Student: The target is a YopX protein domain-containing protein from Clostridium.

Target sequence: MNYKYVSESTFDNVGLHDCQIIGIHMDDKFLNLEFDHIDILKNHPLNEFGCSKATGKAKIIFEDFNILNSFVYDKSKIIKGGSPISIIRPIVFNKEMEGMDVIVVETEKNYENHVFCKILCDKNGLYEFWFAFKKVTICWNEFEGDAWFAHWNQEV

Starting minibinder: MEKELQEILFYYSKKGYKSAAILYRGIDLDEEEIQEEIRENVDDDSLVLKDDDDNLAIVKLTPPQ

Here is the predicted structure of the unmutated complex.
Amino acid sequence: MNYKYVSESTFDNVGLHDCQIIGIHMDDKFLNLEFDHIDILKNHPLNEFGCSKATGKAKIIFEDFNILNSFVYDKSKIIKGGSPISIIRPIVFNKEMEGMDVIVVETEKNYENHVFCKILCDKNGLYEFWFAFKKVTICWNEFEGDAWFAHWNQEV
Amino acid sequence: MEKELQEILFYYSKKGYKSAAILYRGIDLDEEEIQEEIRENVDDDSLVLKDDDDNLAIVKLTPPQ
């Protein structure tokens, strides 16, 4: 599929909060995540609109990647007289990401110039996906409106 | 701890291992129910990571075929 907009190394210029994963495809070279939309932040090099903009369907392609682990949050226990704990159990499937809403994306550079990525997701439960990558490409065709947060800092 | 766990998992992933980790946050090791939970999930081949913030990880690593 041809994309009107293709951007490399701009993962920090995209917002994924409340975006839904609608597809996941993986082979030995590429991890592809497809989203119902993504938010192209005001500072993104391809955003000429002066505010953050929501897209239509979008694809994010990770290259030179390593899957580290995937987790599901078990229900918290309340231990006698104490605070609840969080138990996070491993899961096997990347396919379970389809239909999940993204809550938080965190990134951190590791050795060998990989980026560690943690994606916290929700689909009747909380899930974390941990992977590393060297290269990321972000692809979309249309801008469909202002991002839901585009005007929040107008109150100053 | 998560940074350290991520680095360990990345190291073994590059060697072709598969991983399965259980993370516990906010644990009290003096609680019997917690001790029982850990005993059920740890064996002699498990990697166990613990920090000063009441977090623990139990990691199983499967070598490549």
């Amino acid at each position: 599929m041809n994309y009107k907009y293709v951007s490399e190394s701009t993962f920090d210029n995209v917002g994924l909060h409340d975006c839904q994963i609608i597809g996941i495809h993986m082979d030995d070279k590429f991890l592809n995540l497809e989203f119902d939309h993504i938010d192209i932040l005001k500072n993104h090099p391809l955003n000429e609109f002066g505010c953050s903009k929501a897209t239509g369907k979008a694809k994010i392609i990770f290259e030179d990647f390593n899957i580290l682990n995937s987790f599901v949050y078990d229900k918290s226990k309340i231990i006698k007289g104490g605070s609840p704990i969080s138990i996070i159990r491993p899961i096997v499937f990347n396919k379970e990401m389809e239909g999940m809403d993204v809550i938080v994306v965190e990134t951190e550079k590791n050795y060998e110039n990989h980026v560690f990525c943690k994606i916290l997701c929700d689909k009747n439960g909380l899930y974390e996906f941990w992977f590393a990558f060297k290269k990321v490409t972000i692809c979309w065709n249309e801008f469909e409106g202002d991002a839901w947060f585009a005007h929040w800092n107008q109150e100053v | 701890m998560e940074k350290e766990l991520q680095e360990i998992l990345f190291y073994y992933s590059k060697k072709g291992y598969k991983s399965a980790a259980i993370l516990y946050r906010g644990i009290d090791l003096d609680e019997e129910e917690i001790q029982e939970e850990i005993r059920e999930n740890v064996d002699d081949d498990s990697l166990v990571l613990k920090d000063d913030d009441d977090n623990l990880a139990i990691v199983k690593l499967t070598p490549p075929q």

All structures and binding outcomes here are computational predictions, and none has been measured.

What does F10Y, in the binder's first helix, do?

Tutor: Predicted binding is about the same, so the parent stays. Like phenylalanine, tyrosine lies against the target's N66, L68, H114, F116 and A132. It adds hydrogen bonds to target E112 and H114 but loses Y111, and the binder's R25 loses its salt bridge to target E128. Gains and losses may cancel.

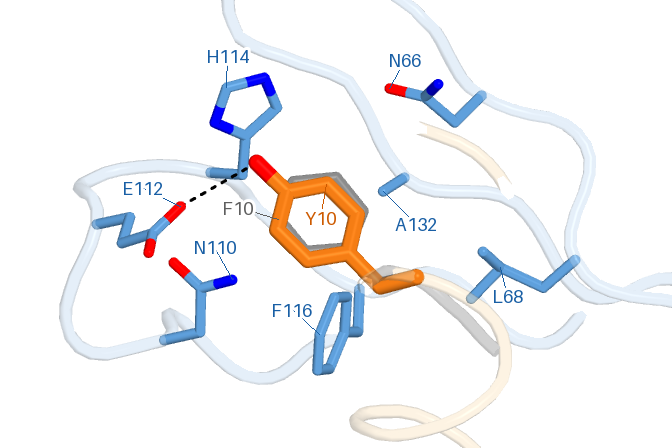
F10Y, with the old side chain in gray, the new one in orange and target residues, including E112, H114 and F116, in blue. In every panel, a dashed line is a polar contact in that particular model; only those that persist from model to model count as bonds in the text.

Student: What about E2Q, near the start of that helix?

Tutor: Predicted binding is far weaker. The parent's glutamate forms a salt bridge with target K118 and rests on W130. Glutamine has a similar size but no charge, which suggests that the salt bridge matters, although the mutant cannot be placed reliably enough to check.

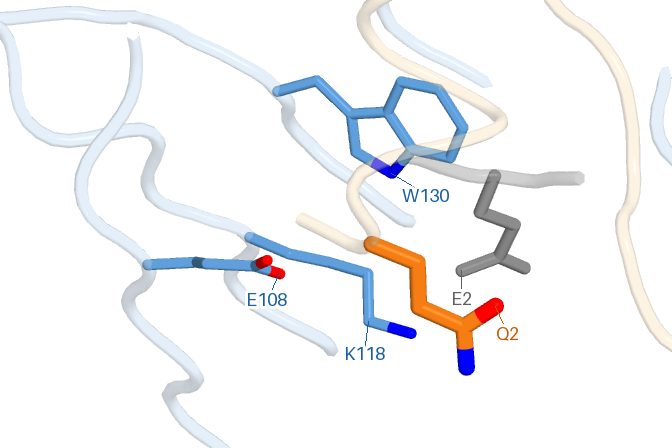
E2Q laid onto the parent's pose, with target E108, K118 and W130.

Student: And Q6M, a turn further along?

Tutor: This mutation is predicted to strengthen binding, and the mutant becomes the parent. Methionine keeps glutamine's contacts with target F116 and W130 and also reaches L68 and K118. A flexible, nonpolar side chain probably suits this largely hydrophobic patch better than an amide does.

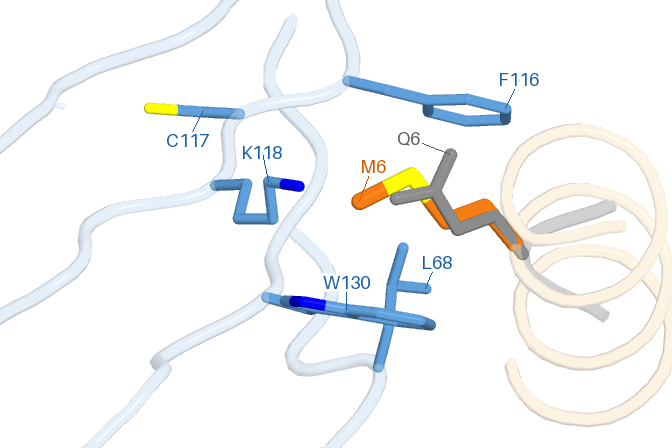
Q6M with target L68, F116, K118 and W130.

Student: How does L23F, in the binder's first strand, fare?

Tutor: It comes out far behind in the prediction. Both residues nestle against target F71, I88 and W130 and form a backbone hydrogen bond with I88. Elsewhere, binder I34 loses touch with target I85. These contacts hardly explain so large a drop, though the ring may fit the space poorly.

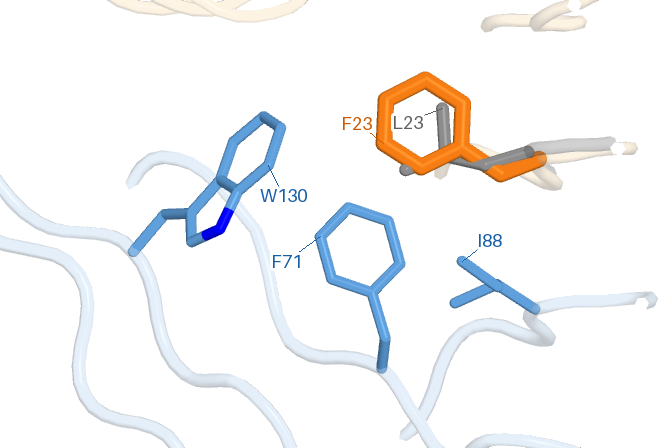
L23F with target F71, I88 and W130.

Student: Back in the first helix, what happens with E2P?

Tutor: Predicted affinity falls. Proline only grazes target K118 and W130, and the contact between binder I34 and target I85 goes too. Like glutamine, proline cannot form the salt bridge, which again points to a role for the negative charge.

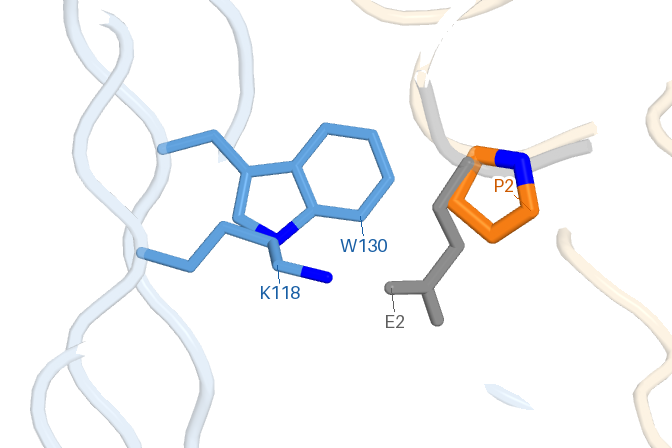
E2P with target K118 and W130.

Student: What does E33D do in the second helix?

Tutor: It leaves predicted binding essentially unchanged and is not kept. Glutamate leans on target I79, whereas the shorter aspartate meets K80 and forms a salt bridge with it. The exchange appears roughly even.

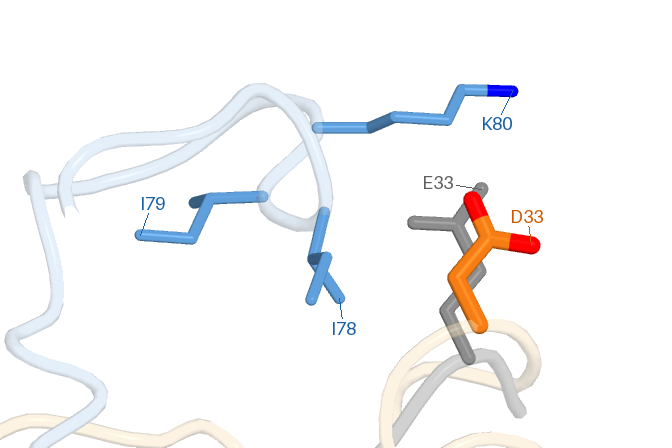
E33D with target I78, I79 and K80.

Student: And L23A, in the strand?

Tutor: The mutant is predicted to bind far more weakly, and its position on the target is uncertain. Alanine's methyl group presumably cannot fill the space that leucine occupies among target F71, I88 and W130.

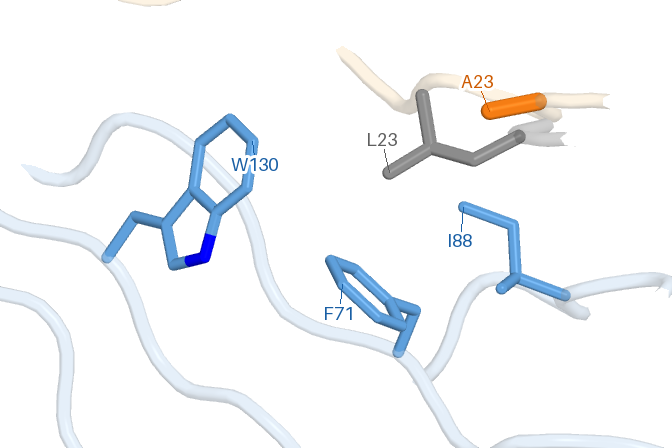
L23A with target F71, I88 and W130.

Student: How about F10H, in the first helix?

Tutor: Predicted affinity falls sharply. No dependable arrangement of the complex emerges, so the reason is an inference. Histidine's ring is more polar than phenylalanine's or tyrosine's, and may be a poor partner for target L68 and F116.

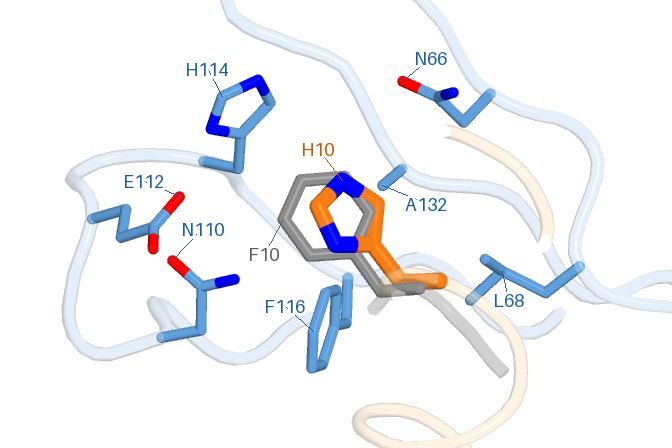
F10H laid onto the parent's pose, with target residues including L68, H114 and F116.

Student: What comes of L23W?

Tutor: It is predicted to weaken binding greatly, leaving no trustworthy model of the complex. Tryptophan is probably too bulky for the space among target F71, I88 and W130. Taken with phenylalanine and alanine, it suggests that this site selects for leucine's size and shape, beyond simple hydrophobicity.

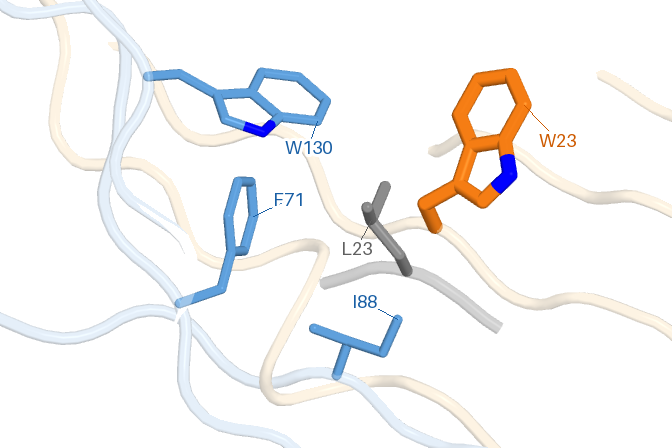
L23W laid onto the parent's pose, with target F71, I88 and W130.

Student: What about E31D, in the loop before the second helix?

Tutor: Predicted binding is stronger, so E31D joins Q6M in the parent. Glutamate only brushes target I79, while aspartate forms a salt bridge with K80. Binder R25 gains a backbone hydrogen bond to target S86, and binder I27 settles against S86 and I87, although binder I34 loses target I85. The shorter side chain may help the whole loop sit more snugly.

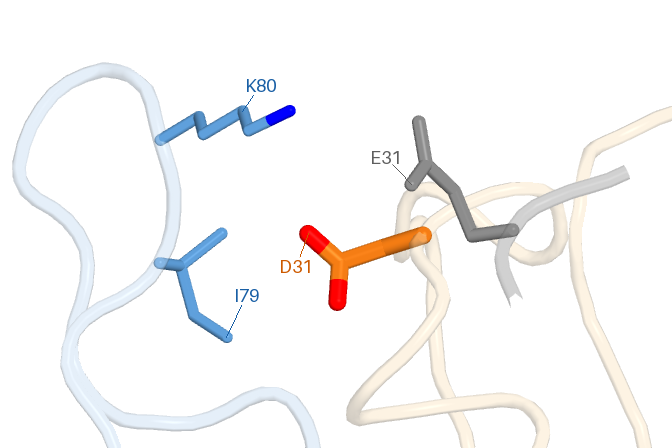
E31D with target I79 and K80.

Student: And E37D, within the second helix?

Tutor: Predicted affinity rises, and this mutation is carried forward too. Either acid forms a salt bridge with target R89, so that contact alone does not explain the gain. Elsewhere, binder S19 picks up a hydrogen bond to target N69, perhaps reflecting a small adjustment in fit.

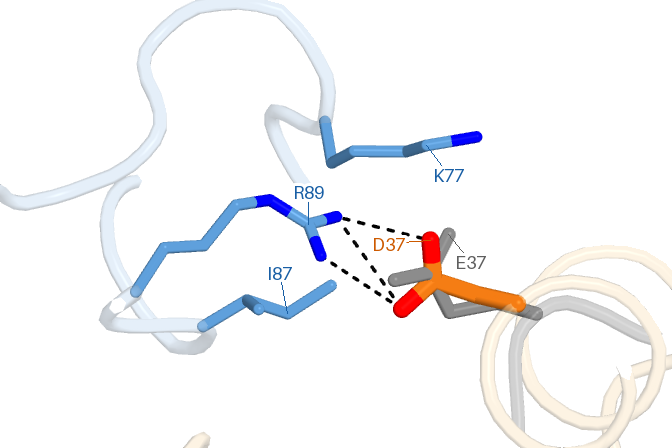
E37D with target K77, I87 and R89.

Student: What does A20S do in the first strand?

Tutor: It comes out level with the parent in the prediction, so alanine stays. Both residues touch target P90, and serine's hydroxyl finds no new partner on the target. Binder S19 loses its hydrogen bond to target N69, and binder E7 its contact with target Y111, at little apparent cost.

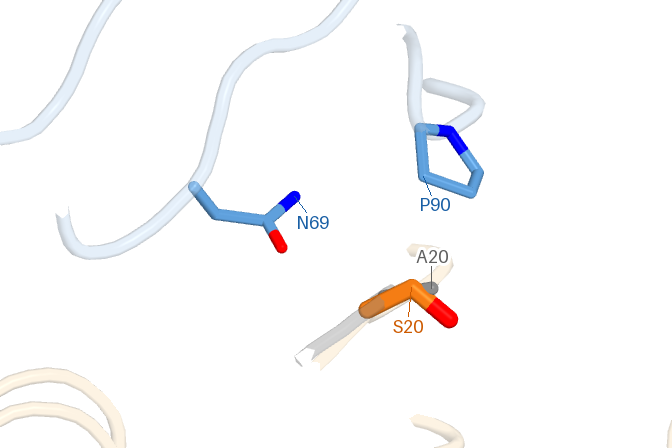
A20S with target N69 and P90.

Student: How does I22V, in the same strand, compare?

Tutor: Predicted affinity holds about steady, and the parent is retained. Valine is smaller but still branched and nonpolar, and it keeps the contact with target P90, which may be enough here. Binder E7 loses target Y111, and binder A21 loses a backbone hydrogen bond to target N69.

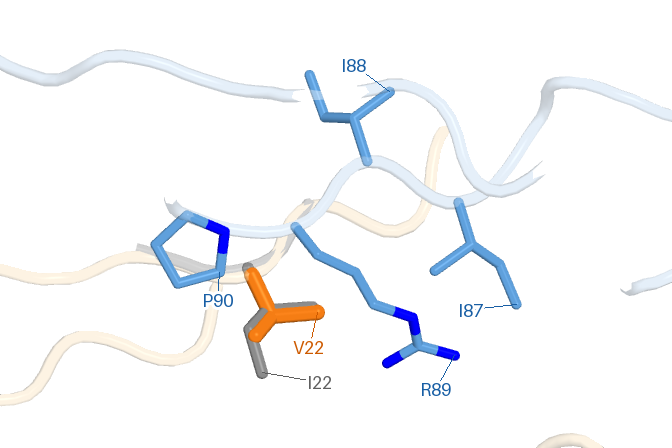
I22V with target I87, I88, R89 and P90.

Student: What about F10I, in the first helix?

Tutor: Predicted binding is much the same, so phenylalanine remains. Isoleucine still covers target N66, L68, H114 and F116, though not A132. Among other shifts, binder K14 trades its salt bridge with target E112 for a hydrogen bond to H114 and comes near the like-charged K134. Considering tyrosine and histidine too, nonpolar bulk seems to matter more here than an aromatic ring.

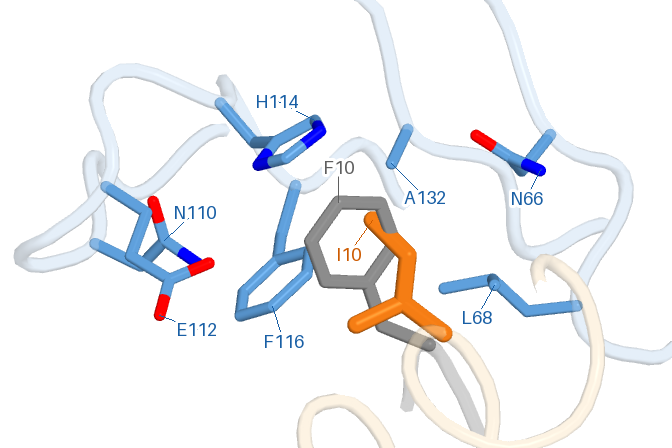
F10I with target residues including N66, L68, H114 and F116.

Student: And I22D, in the strand?

Tutor: This mutant is predicted to bind much more weakly. Aspartate loses target P90 and finds no lasting contact of its own. The binder shifts, and its S19 loses the hydrogen bonds to target L68 and N69. Since valine is tolerated, the likely trouble is placing a charge at a nonpolar contact, and aspartate also tends to suit strands poorly.

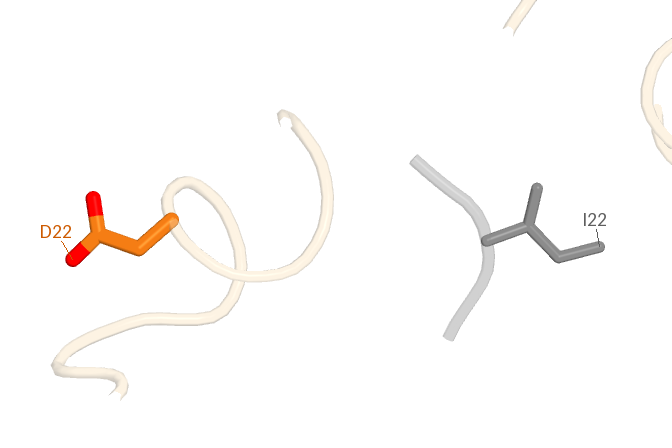
I22D, with the parent binder laid onto the mutant's pose.

Student: What happens with L9Y, in the first helix?

Tutor: It falls far behind the parent in the prediction. Leucine sits against target L68 and W130, whereas tyrosine has no consistent target contact and the binder adopts a different pose. The larger ring probably cannot fit the original arrangement.

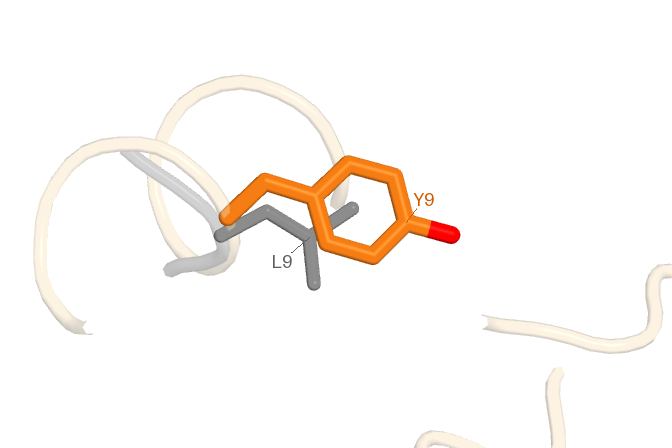
L9Y, with the parent binder laid onto the mutant's pose.

Student: Which design is best overall?

Tutor: The one carrying Q6M, E31D and E37D. Its predicted binding is far stronger than the starting design's, and its interface is modelled with confidence.

Final sequence: MEKELMEILFYYSKKGYKSAAILYRGIDLDDEEIQEDIRENVDDDSLVLKDDDDNLAIVKLTPPQ

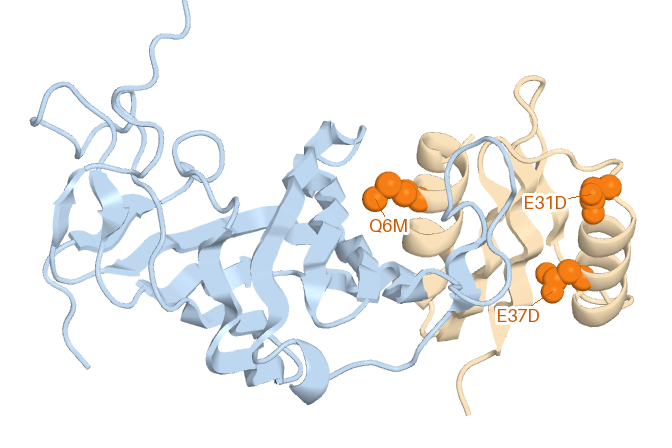
The final complex, with the target in pale blue, the binder in pale orange and the side chains from Q6M, E31D and E37D as orange spheres.

Student: So what does this target want from a binder?

Tutor: The predictions favor well-fitted nonpolar side chains over the target's L68, F71, I88, F116 and W130. On the binder, that means methionine at 6, leucine at 9 and 23, and phenylalanine, tyrosine or isoleucine at 10. Isoleucine or valine at 22 covers target P90, while the backbone at 23 and 25 forms hydrogen bonds with target I88 and S86.

Around that core, they favor acids facing the target's basic residues: glutamate at 2 for K118, and aspartate at 31 and 37, near K80 and R89. The K80 salt bridge appears when D31 is introduced but is not a steady feature of the final model, so the reason for that preference is less certain.

They argue against removing the charge at 2, placing tyrosine at 9, histidine at 10 or aspartate at 22, and replacing leucine at 23 with either alanine or a large aromatic residue.